# Nanobody mutations on a helical surface of FlbT

The binder covers a helical surface of FlbT, a flagellar biosynthesis repressor from Alphaproteobacteria. Methionine, isoleucine, leucine and tyrosine side chains lie there among acidic and basic residues. All structures and effects described here are computed, and none rests on a binding measurement.

Target sequence: MHSETQSVAIEPGRTFIINGAVVKIDDNGSSLKLDSTASLLTEDHILTEEQATTPAKRIYLMLLSMHINPGAYRTYYIPFMDRMIEFLRGCEIREVRQGLMTILKCVESGRYSEALEACRALMLFESNILQDGAVAQ

Starting nanobody sequence: QVQLQESGGGLVQAGGSLRLSCAGSGRISSDYHVAWFRQAPGKEREFVSSIYLDSRVKVYRDSVKGRFTIARDNAANAVYLQMNSLKPEDTAVYYCAAIDLDEYELYWGQGTQVTVSS

Predicted complex (target, then binder):
């Protein structure tokens, strides 16, 4: 049901990532038109180093870095693999392991937008498990 | 289920060479993305090198780039890691991993010890 374009409402001073390019809207901006195939990340899906406090969030940071810095792929792929293997070796939960392997599959086929989506789902699952475990006293 | 076995480790002087081999019960040289990891005592297992199925993509950790070479040998059904100009910091147990992206599985070998003396 997609048209040739999609529209994104712009708030001044907001940051977006479009197809891996970081775009910041100045105070005079209004809107952007994007090809329906363009990938879009809004500020609520952009994670900083200070926010990467869990294993899944650290993987997300590496994925984001590879997505926005394609010329530095090797710089981020190696720590991505280190974090992936730490997590895979440390976790026996099937849904976590399947999520991690899905992320790896996306990275190795160059599908970073899909990898980021899969990682956000993993981060949500991770958060729910931790909260449930903390409550089950 | 894929069973992997590394071989070719040993004791070698700094500056020397070793060739590690990863062989297994499946067609590991042609059907899997294969990676090498290593683990020094008291450290986490770290990525060393990988080779994609189509062999167009080979990745190396920066500390081994230019010294290590990963390759497939389909006739021998093996993946090799050629390690040249070895340094004491390369001392570790080396593990191969076969990555099955279709079945969402990661298979490990038992590891082979590499010890580089100064």
């Amino acid at each position: 049901m997609h048209s040739e374009t999609q529209s994104v409402a712009i708030e001044p001073g907001r940051t977006f990532i479009i197809n891996g390019a970081v775009v910041k809207i100045d105070d005079n901006g209004s809107s952007l038109k994007l090809d329906s195939t363009a990938s879009l990340l809004t500020e609520d899906h952009i994670l900083t180093e200070e926010q990467a406090t869990t294993p899944a969030k650290r993987i997300y940071l590496m994925l984001l870095s590879m997505h926005i810095n394609p010329g530095a792929y090797r710089t981020y792929y190696i720590p991505f693999m280190d974090r992936m293997i730490e997590f895979l070796r440390g976790c026996e939960i099937r849904e976590v392991r399947q999520g991690l392997m899905t992320i790896l599959k996306c990275v190795e086929s160059g599908r970073y937008s899909e990898a980021l989506e899969a990682c956000r789902a993993l981060m949500l699952f991770e958060s729910n498990i931790l909260q449930d475990g903390a409550v089950a006293q | 289920q894929v069973q992997l076995q590394e071989s070719g480790g040993g004791l070698v002087q700094a500056g020397g060479s070793l060739r590690l081999s990863c062989a297994g019960s499946g067609r590991i040289s042609s059907d899997y993305h294969v990676a090498w990891f290593r683990q020094a005592p008291g450290k986490e297992r770290e990525f060393v090198s990988s080779i994609y199925l189509d062999s167009r993509v080979k990745v190396y950790r920066d500390s081994v780039k230019g010294r290590f070479t990963i390759a497939r040998d389909n006739a021998a059904n093996a993946v090799y890691l050629q390690m040249n100009s070895l340094k004491p910091e390369d001392t570790a147990v080396y593990y191969c991993a076969a990555i099955d992206l279709d079945e969402y599985e990661l298979y490990w070998g038992q590891g082979t010890q590499v010890t580089v003396s100064s």

Residues are numbered sequentially along each chain, without an antibody numbering scheme. At the start, the binder's framework Phe47 rests on target Tyr77, Ile78 and Met81, and its Arg61 forms a salt bridge with target Asp82. CDR3 lies along the target from Gln98 to Lys105. Each step mutates the running best and is compared with it.

## CDR2 and the CDR3 edge

Step 1 makes Y52N in CDR2, and the design ranks better. Binder Tyr52 hydrogen-bonds to target Tyr73 and leans on Glu108, whereas asparagine holds no lasting contact. Binder Val59 now reaches target Ile78, so removing the ring may let the loop settle. Y52N enters the running best.

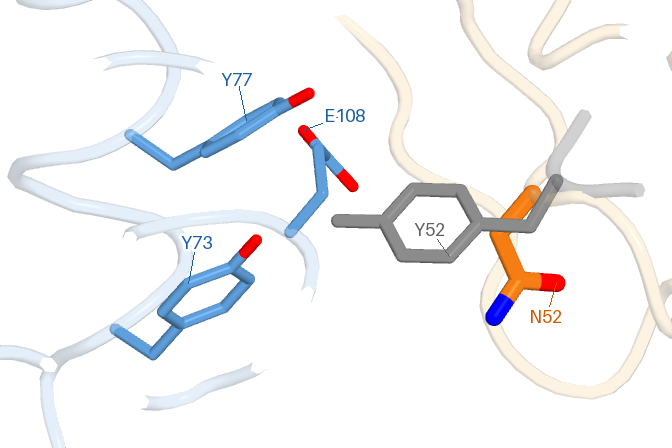
Y52N beside target Tyr73, Tyr77 and Glu108, with the old side chain gray, the new one orange and target residues blue. Each close-up shows one of several predicted models, with close polar atoms joined by dashes; the text counts only contacts that most of the models share.

Step 2 combines S50H in CDR2 with Y104N and E105G in CDR3, and the predicted effect is strongly negative. Binder His50 presses on target Tyr77, which serine only grazes. Asn104 keeps target Met101 but loses Thr102, while binder position 105 stays peripheral. Crowding near Tyr77 may contribute, but the mutations cannot be separated, and all are dropped.

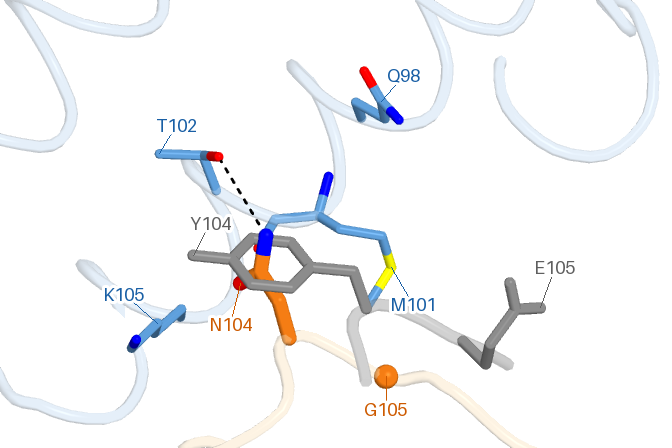
Y104N and E105G with target Gln98, Met101, Thr102 and Lys105.

Step 3, S50V alone, ranks worse. Valine also meets target Tyr77, but binder Val59 loses target Ile78. A branched side chain here may push the neighboring strand away from the helix. Serine stays.

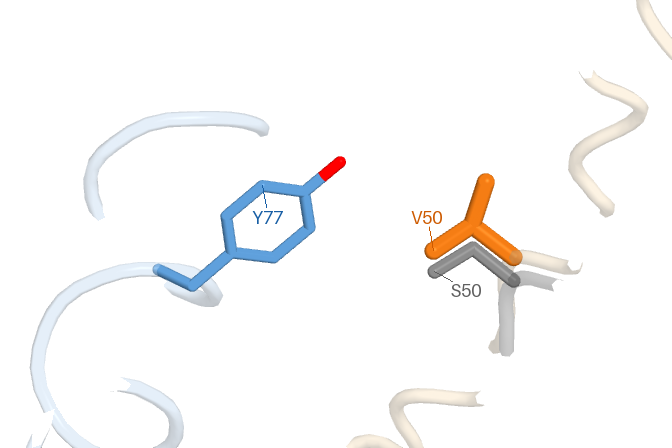
S50V next to target Tyr77.

With Y104L in step 4, the nanobody is predicted to bind more tightly. This CDR3 residue keeps target Met101 and trades Thr102 for Lys105. Leucine may fit between the methionine and the lysine's hydrocarbon stem more easily than a tyrosine ring does. The mutation is carried forward.

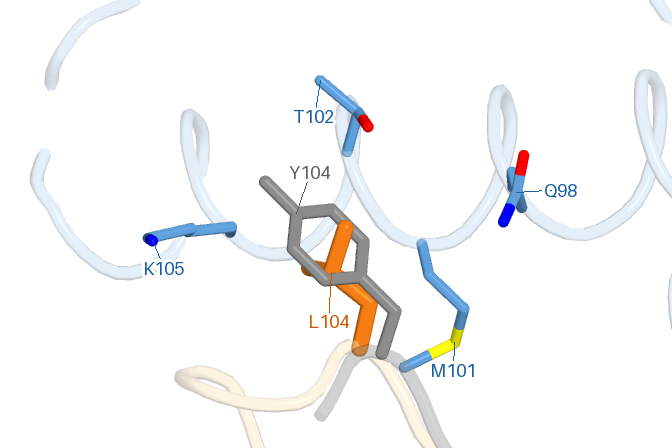
Y104L with target Gln98, Met101, Thr102 and Lys105.

## The hydrophobic patch and its rim

Step 5 introduces H33V in CDR1, D54K in CDR2 and I99F in CDR3, with a positive predicted effect. Binder Ile99 contacts only target Leu104, whereas phenylalanine spans Met81, Met84, Ile85, Met101 and Leu104. Binder Val33 lies against target Glu108 as histidine did, and position 54 remains off the target.

Hydrogen bonds also appear from binder Asn52 to target Glu108 and from the binder's Leu101 backbone to target Lys105, while some peripheral packing is lost. Burying the aromatic ring is a plausible source of the gain, though it is not tested alone. All three mutations join the running best.

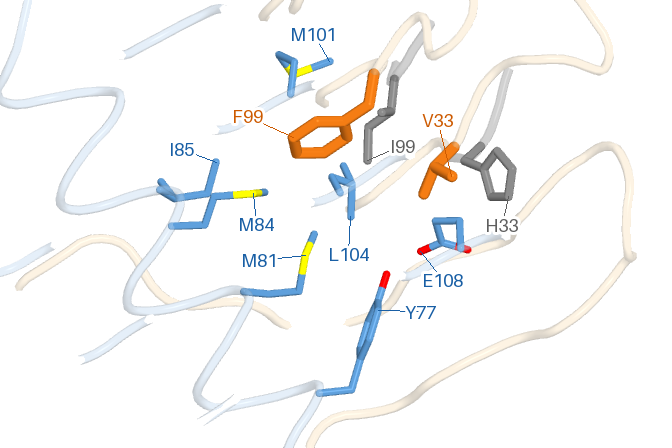
I99F and H33V with target Tyr77, Met81, Met84, Ile85, Met101, Leu104 and Glu108.

Step 6 applies Y32F, S55T and L104E, and the ranking is about the same. Binder positions 32 and 55 make no stable target contact before or after. Glu104 retains target Met101 and hydrogen-bonds to Thr102, but the backbone bond to target Lys105 disappears, possibly cancelling the benefit. None is kept.

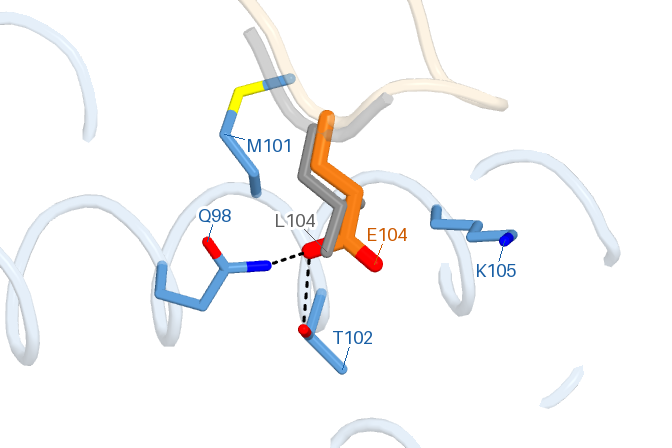
L104E with target Gln98, Met101, Thr102 and Lys105.

In step 7, the predicted effect of L101K in CDR3 is neutral. Binder Leu101 contacts target Leu104, Lys105 and Glu108, whereas lysine keeps only packing against Lys105. Binder Phe99 leaves target Met81, Met84 and Ile85, while new CDR2 hydrogen bonds to target Tyr77 and the Glu108 backbone may compensate. Leucine is retained.

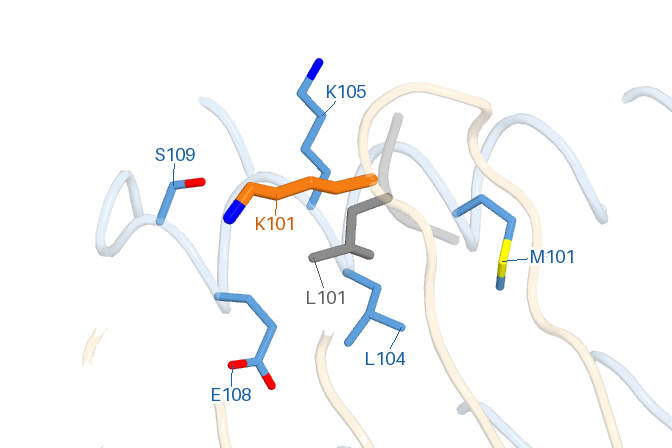
L101K with target Met101, Leu104, Lys105, Glu108 and Ser109.

Step 8 brings together S30D, K54G and L104E and leaves the ranking essentially unchanged. Binder positions 30 and 54 stay clear of the target. Glu104 gives up target Met101 for a hydrogen bond to Thr102 and a salt bridge with Lys105, and the backbone bond to Lys105 is again lost. Exposed charge pairs compete with water and may yield little. The set is discarded.

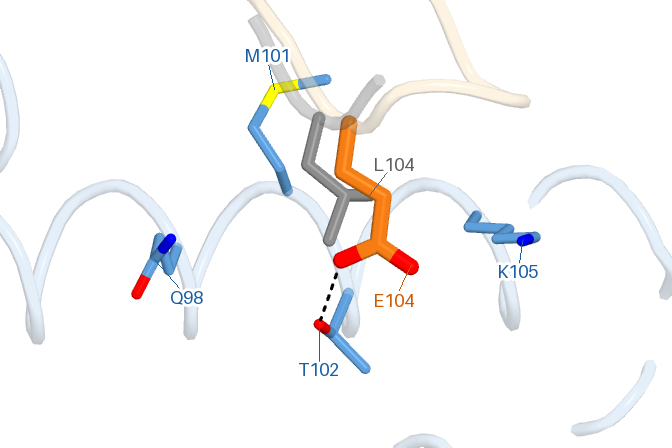
L104E shown against target Gln98, Met101, Thr102 and Lys105.

S50A, in step 9, has no clear predicted effect. Alanine only skims target Tyr77, as serine does, suggesting that small size matters more here than the hydroxyl. The running best keeps serine.

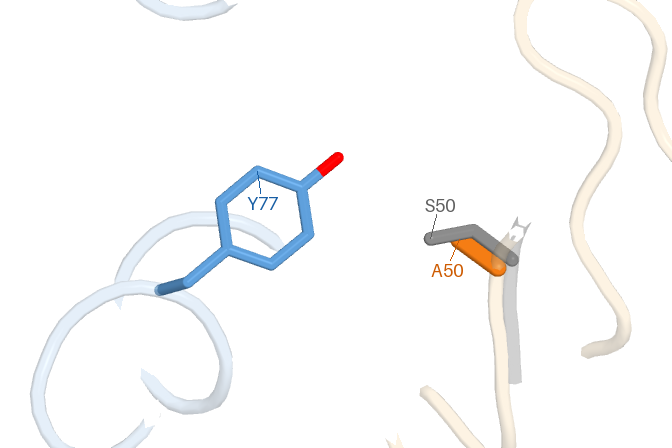
S50A next to target Tyr77.

After N52K, V59I and F99L in step 10, the design is predicted to bind more weakly. Binder Lys52 forms a salt bridge with target Glu108, where asparagine made a hydrogen bond, and Ile59 keeps target Tyr77 but loses Ile78. Leu99 abandons the hydrophobic patch, merely brushing target Leu104. The lost packing may outweigh the new charge pair, and the set is dropped.

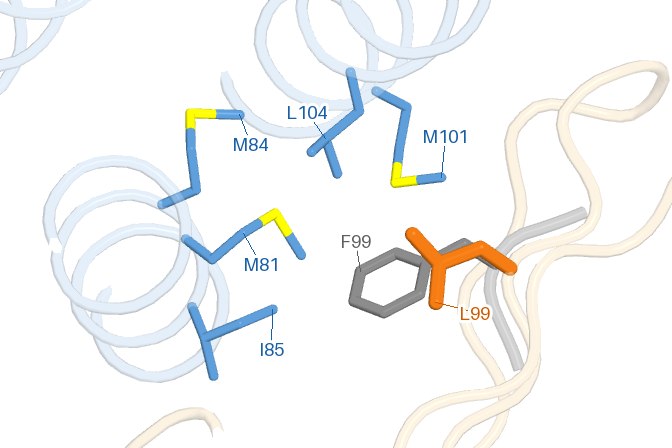
F99L with target Met81, Met84, Ile85, Met101 and Leu104.

Step 11 makes V59I, F99H and L104F, and it ranks worse. Binder Ile59 extends its reach to target Tyr73 and Arg74, and Phe104 moves from target Met101 to Thr102 and Lys105. His99 retains target Met101 and Leu104 but misses Met81, Met84 and Ile85. A smaller, polar ring may suit this patch poorly, although binder Leu101 also loses packing. None is adopted.

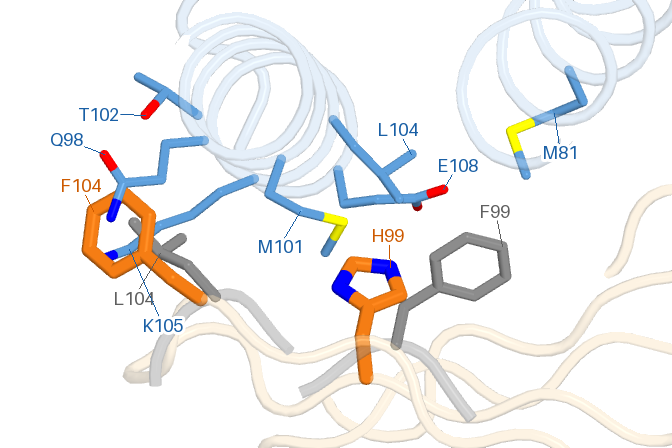
F99H and L104F with target Met81, Gln98, Met101, Thr102, Leu104, Lys105 and Glu108.

## The flanks of CDR2 and CDR3

Step 12, R56G in CDR2, ranks about level. Neither residue engages the target consistently, which fits the lack of effect. Arginine stays.

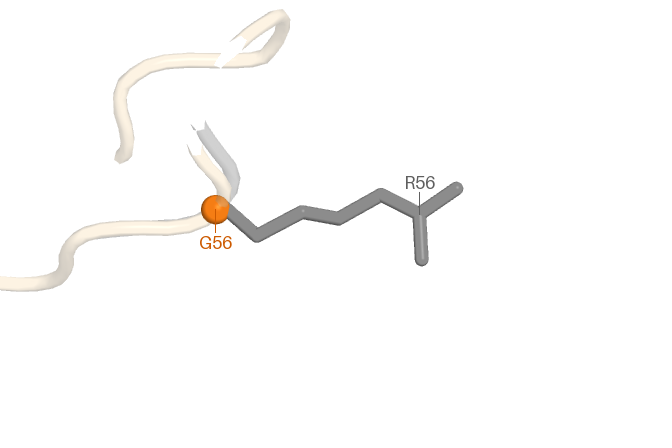
R56G, with no target residue near enough to draw.

With S50W, L101D and L104T, step 13 ranks far worse. No reliable binding arrangement emerges, so the new contacts are unknown. Tryptophan may overfill the space by target Tyr77, and both CDR3 mutations remove leucines that lay against the target. Their separate shares are unresolved, and all are rejected.

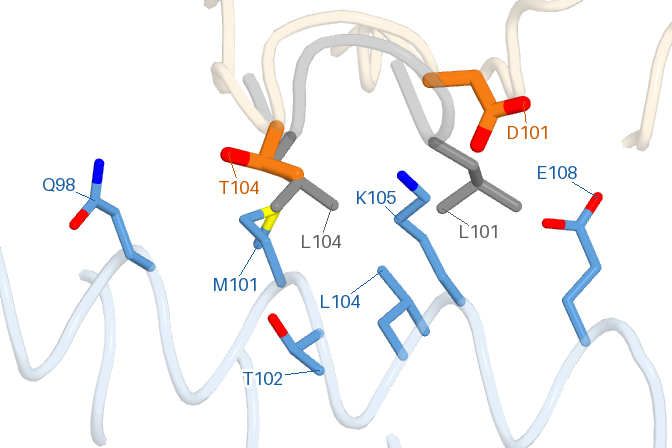
L101D and L104T with target Gln98, Met101, Thr102, Leu104, Lys105 and Glu108.

For E105Y in step 14, the predicted effect is negligible. Both side chains sit at the fringe of target Met101, so the ring apparently finds little to bury against. It is not kept.

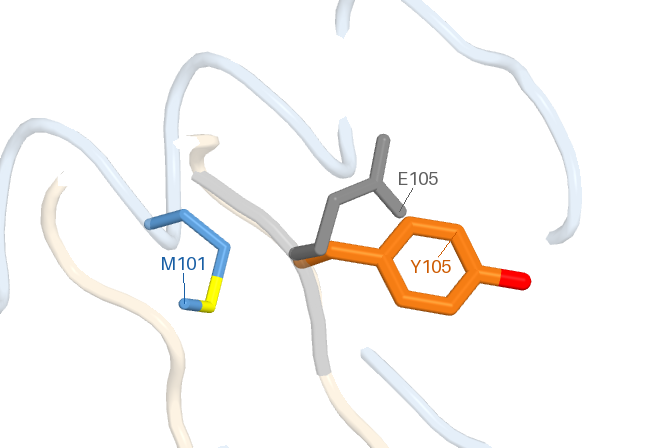
E105Y near target Met101.

Step 15 makes L106W in CDR3, and the ranking hardly moves. Leucine only grazes target Ile85, Leu88 and Met101, whereas tryptophan lies firmly against them and adds Arg89 and Arg97. The contacts do not explain why this brings no gain. Leucine remains.

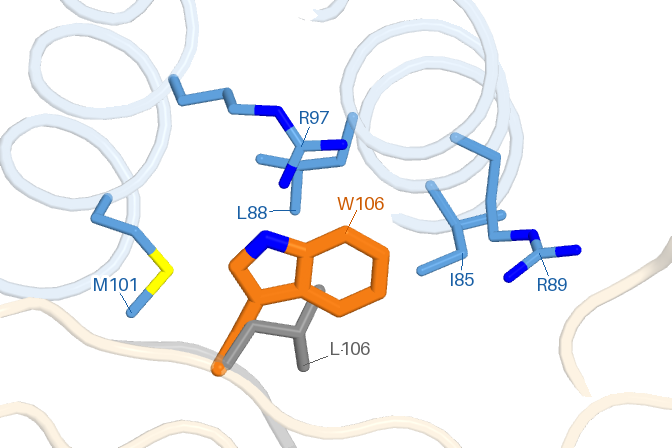
L106W with target Ile85, Leu88, Arg89, Arg97 and Met101.

Step 16 combines V57R, L104E and E105D, with no appreciable change in rank. Binder Arg57 hydrogen-bonds to target Tyr73, which valine does not reach, and Asp105 stays marginal. Binder Glu104 exchanges target Met101 for hydrogen bonds to Gln98 and Thr102 and a salt bridge with Lys105. The backbone bond to Lys105 is lost once more, perhaps offsetting these additions. The running best is unchanged.

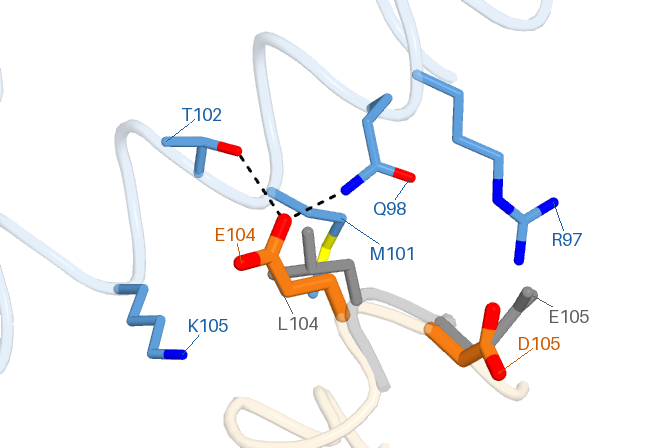
L104E and E105D with target Arg97, Gln98, Met101, Thr102 and Lys105.

## The resulting interface

The overall best design comes from step 5 and carries H33V, Y52N, D54K, I99F and Y104L. It ranks far better than the start, with a confidently predicted interface.

Final sequence: QVQLQESGGGLVQAGGSLRLSCAGSGRISSDYVVAWFRQAPGKEREFVSSINLKSRVKVYRDSVKGRFTIARDNAANAVYLQMNSLKPEDTAVYYCAAFDLDELELYWGQGTQVTVSS

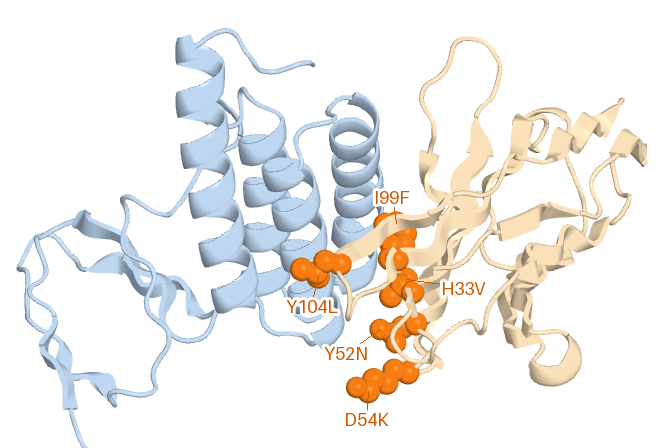
The final complex, with the target pale blue, the binder pale orange and side chains that differ from the start as orange spheres.

The predictions favor a large nonpolar ring at binder position 99, covering target Met81, Met84, Ile85, Met101 and Leu104, although that evidence comes from combined mutations. Binder Leu101 and Leu104 line the adjoining helix. Leucine is preferred to tyrosine at position 104, and lysine at 101 or glutamate at 104 appears tolerated without benefit.

In CDR2, the predictions favor asparagine over tyrosine at position 52, near target Glu108, and serine or alanine at position 50, beside target Tyr77. Binder Val59 and Phe47 cover target Tyr77 and Ile78, Phe37 and Trp108 cover Ile85, and Arg61 pairs with Asp82. These framework residues are never varied, so their optimal chemistry is untested.

The changes to avoid, on these predictions, are added bulk at binder position 50 and, less certainly, a smaller or polar residue at 99. Extra polar contacts or aromatic bulk at the rim bring no clear predicted advantage.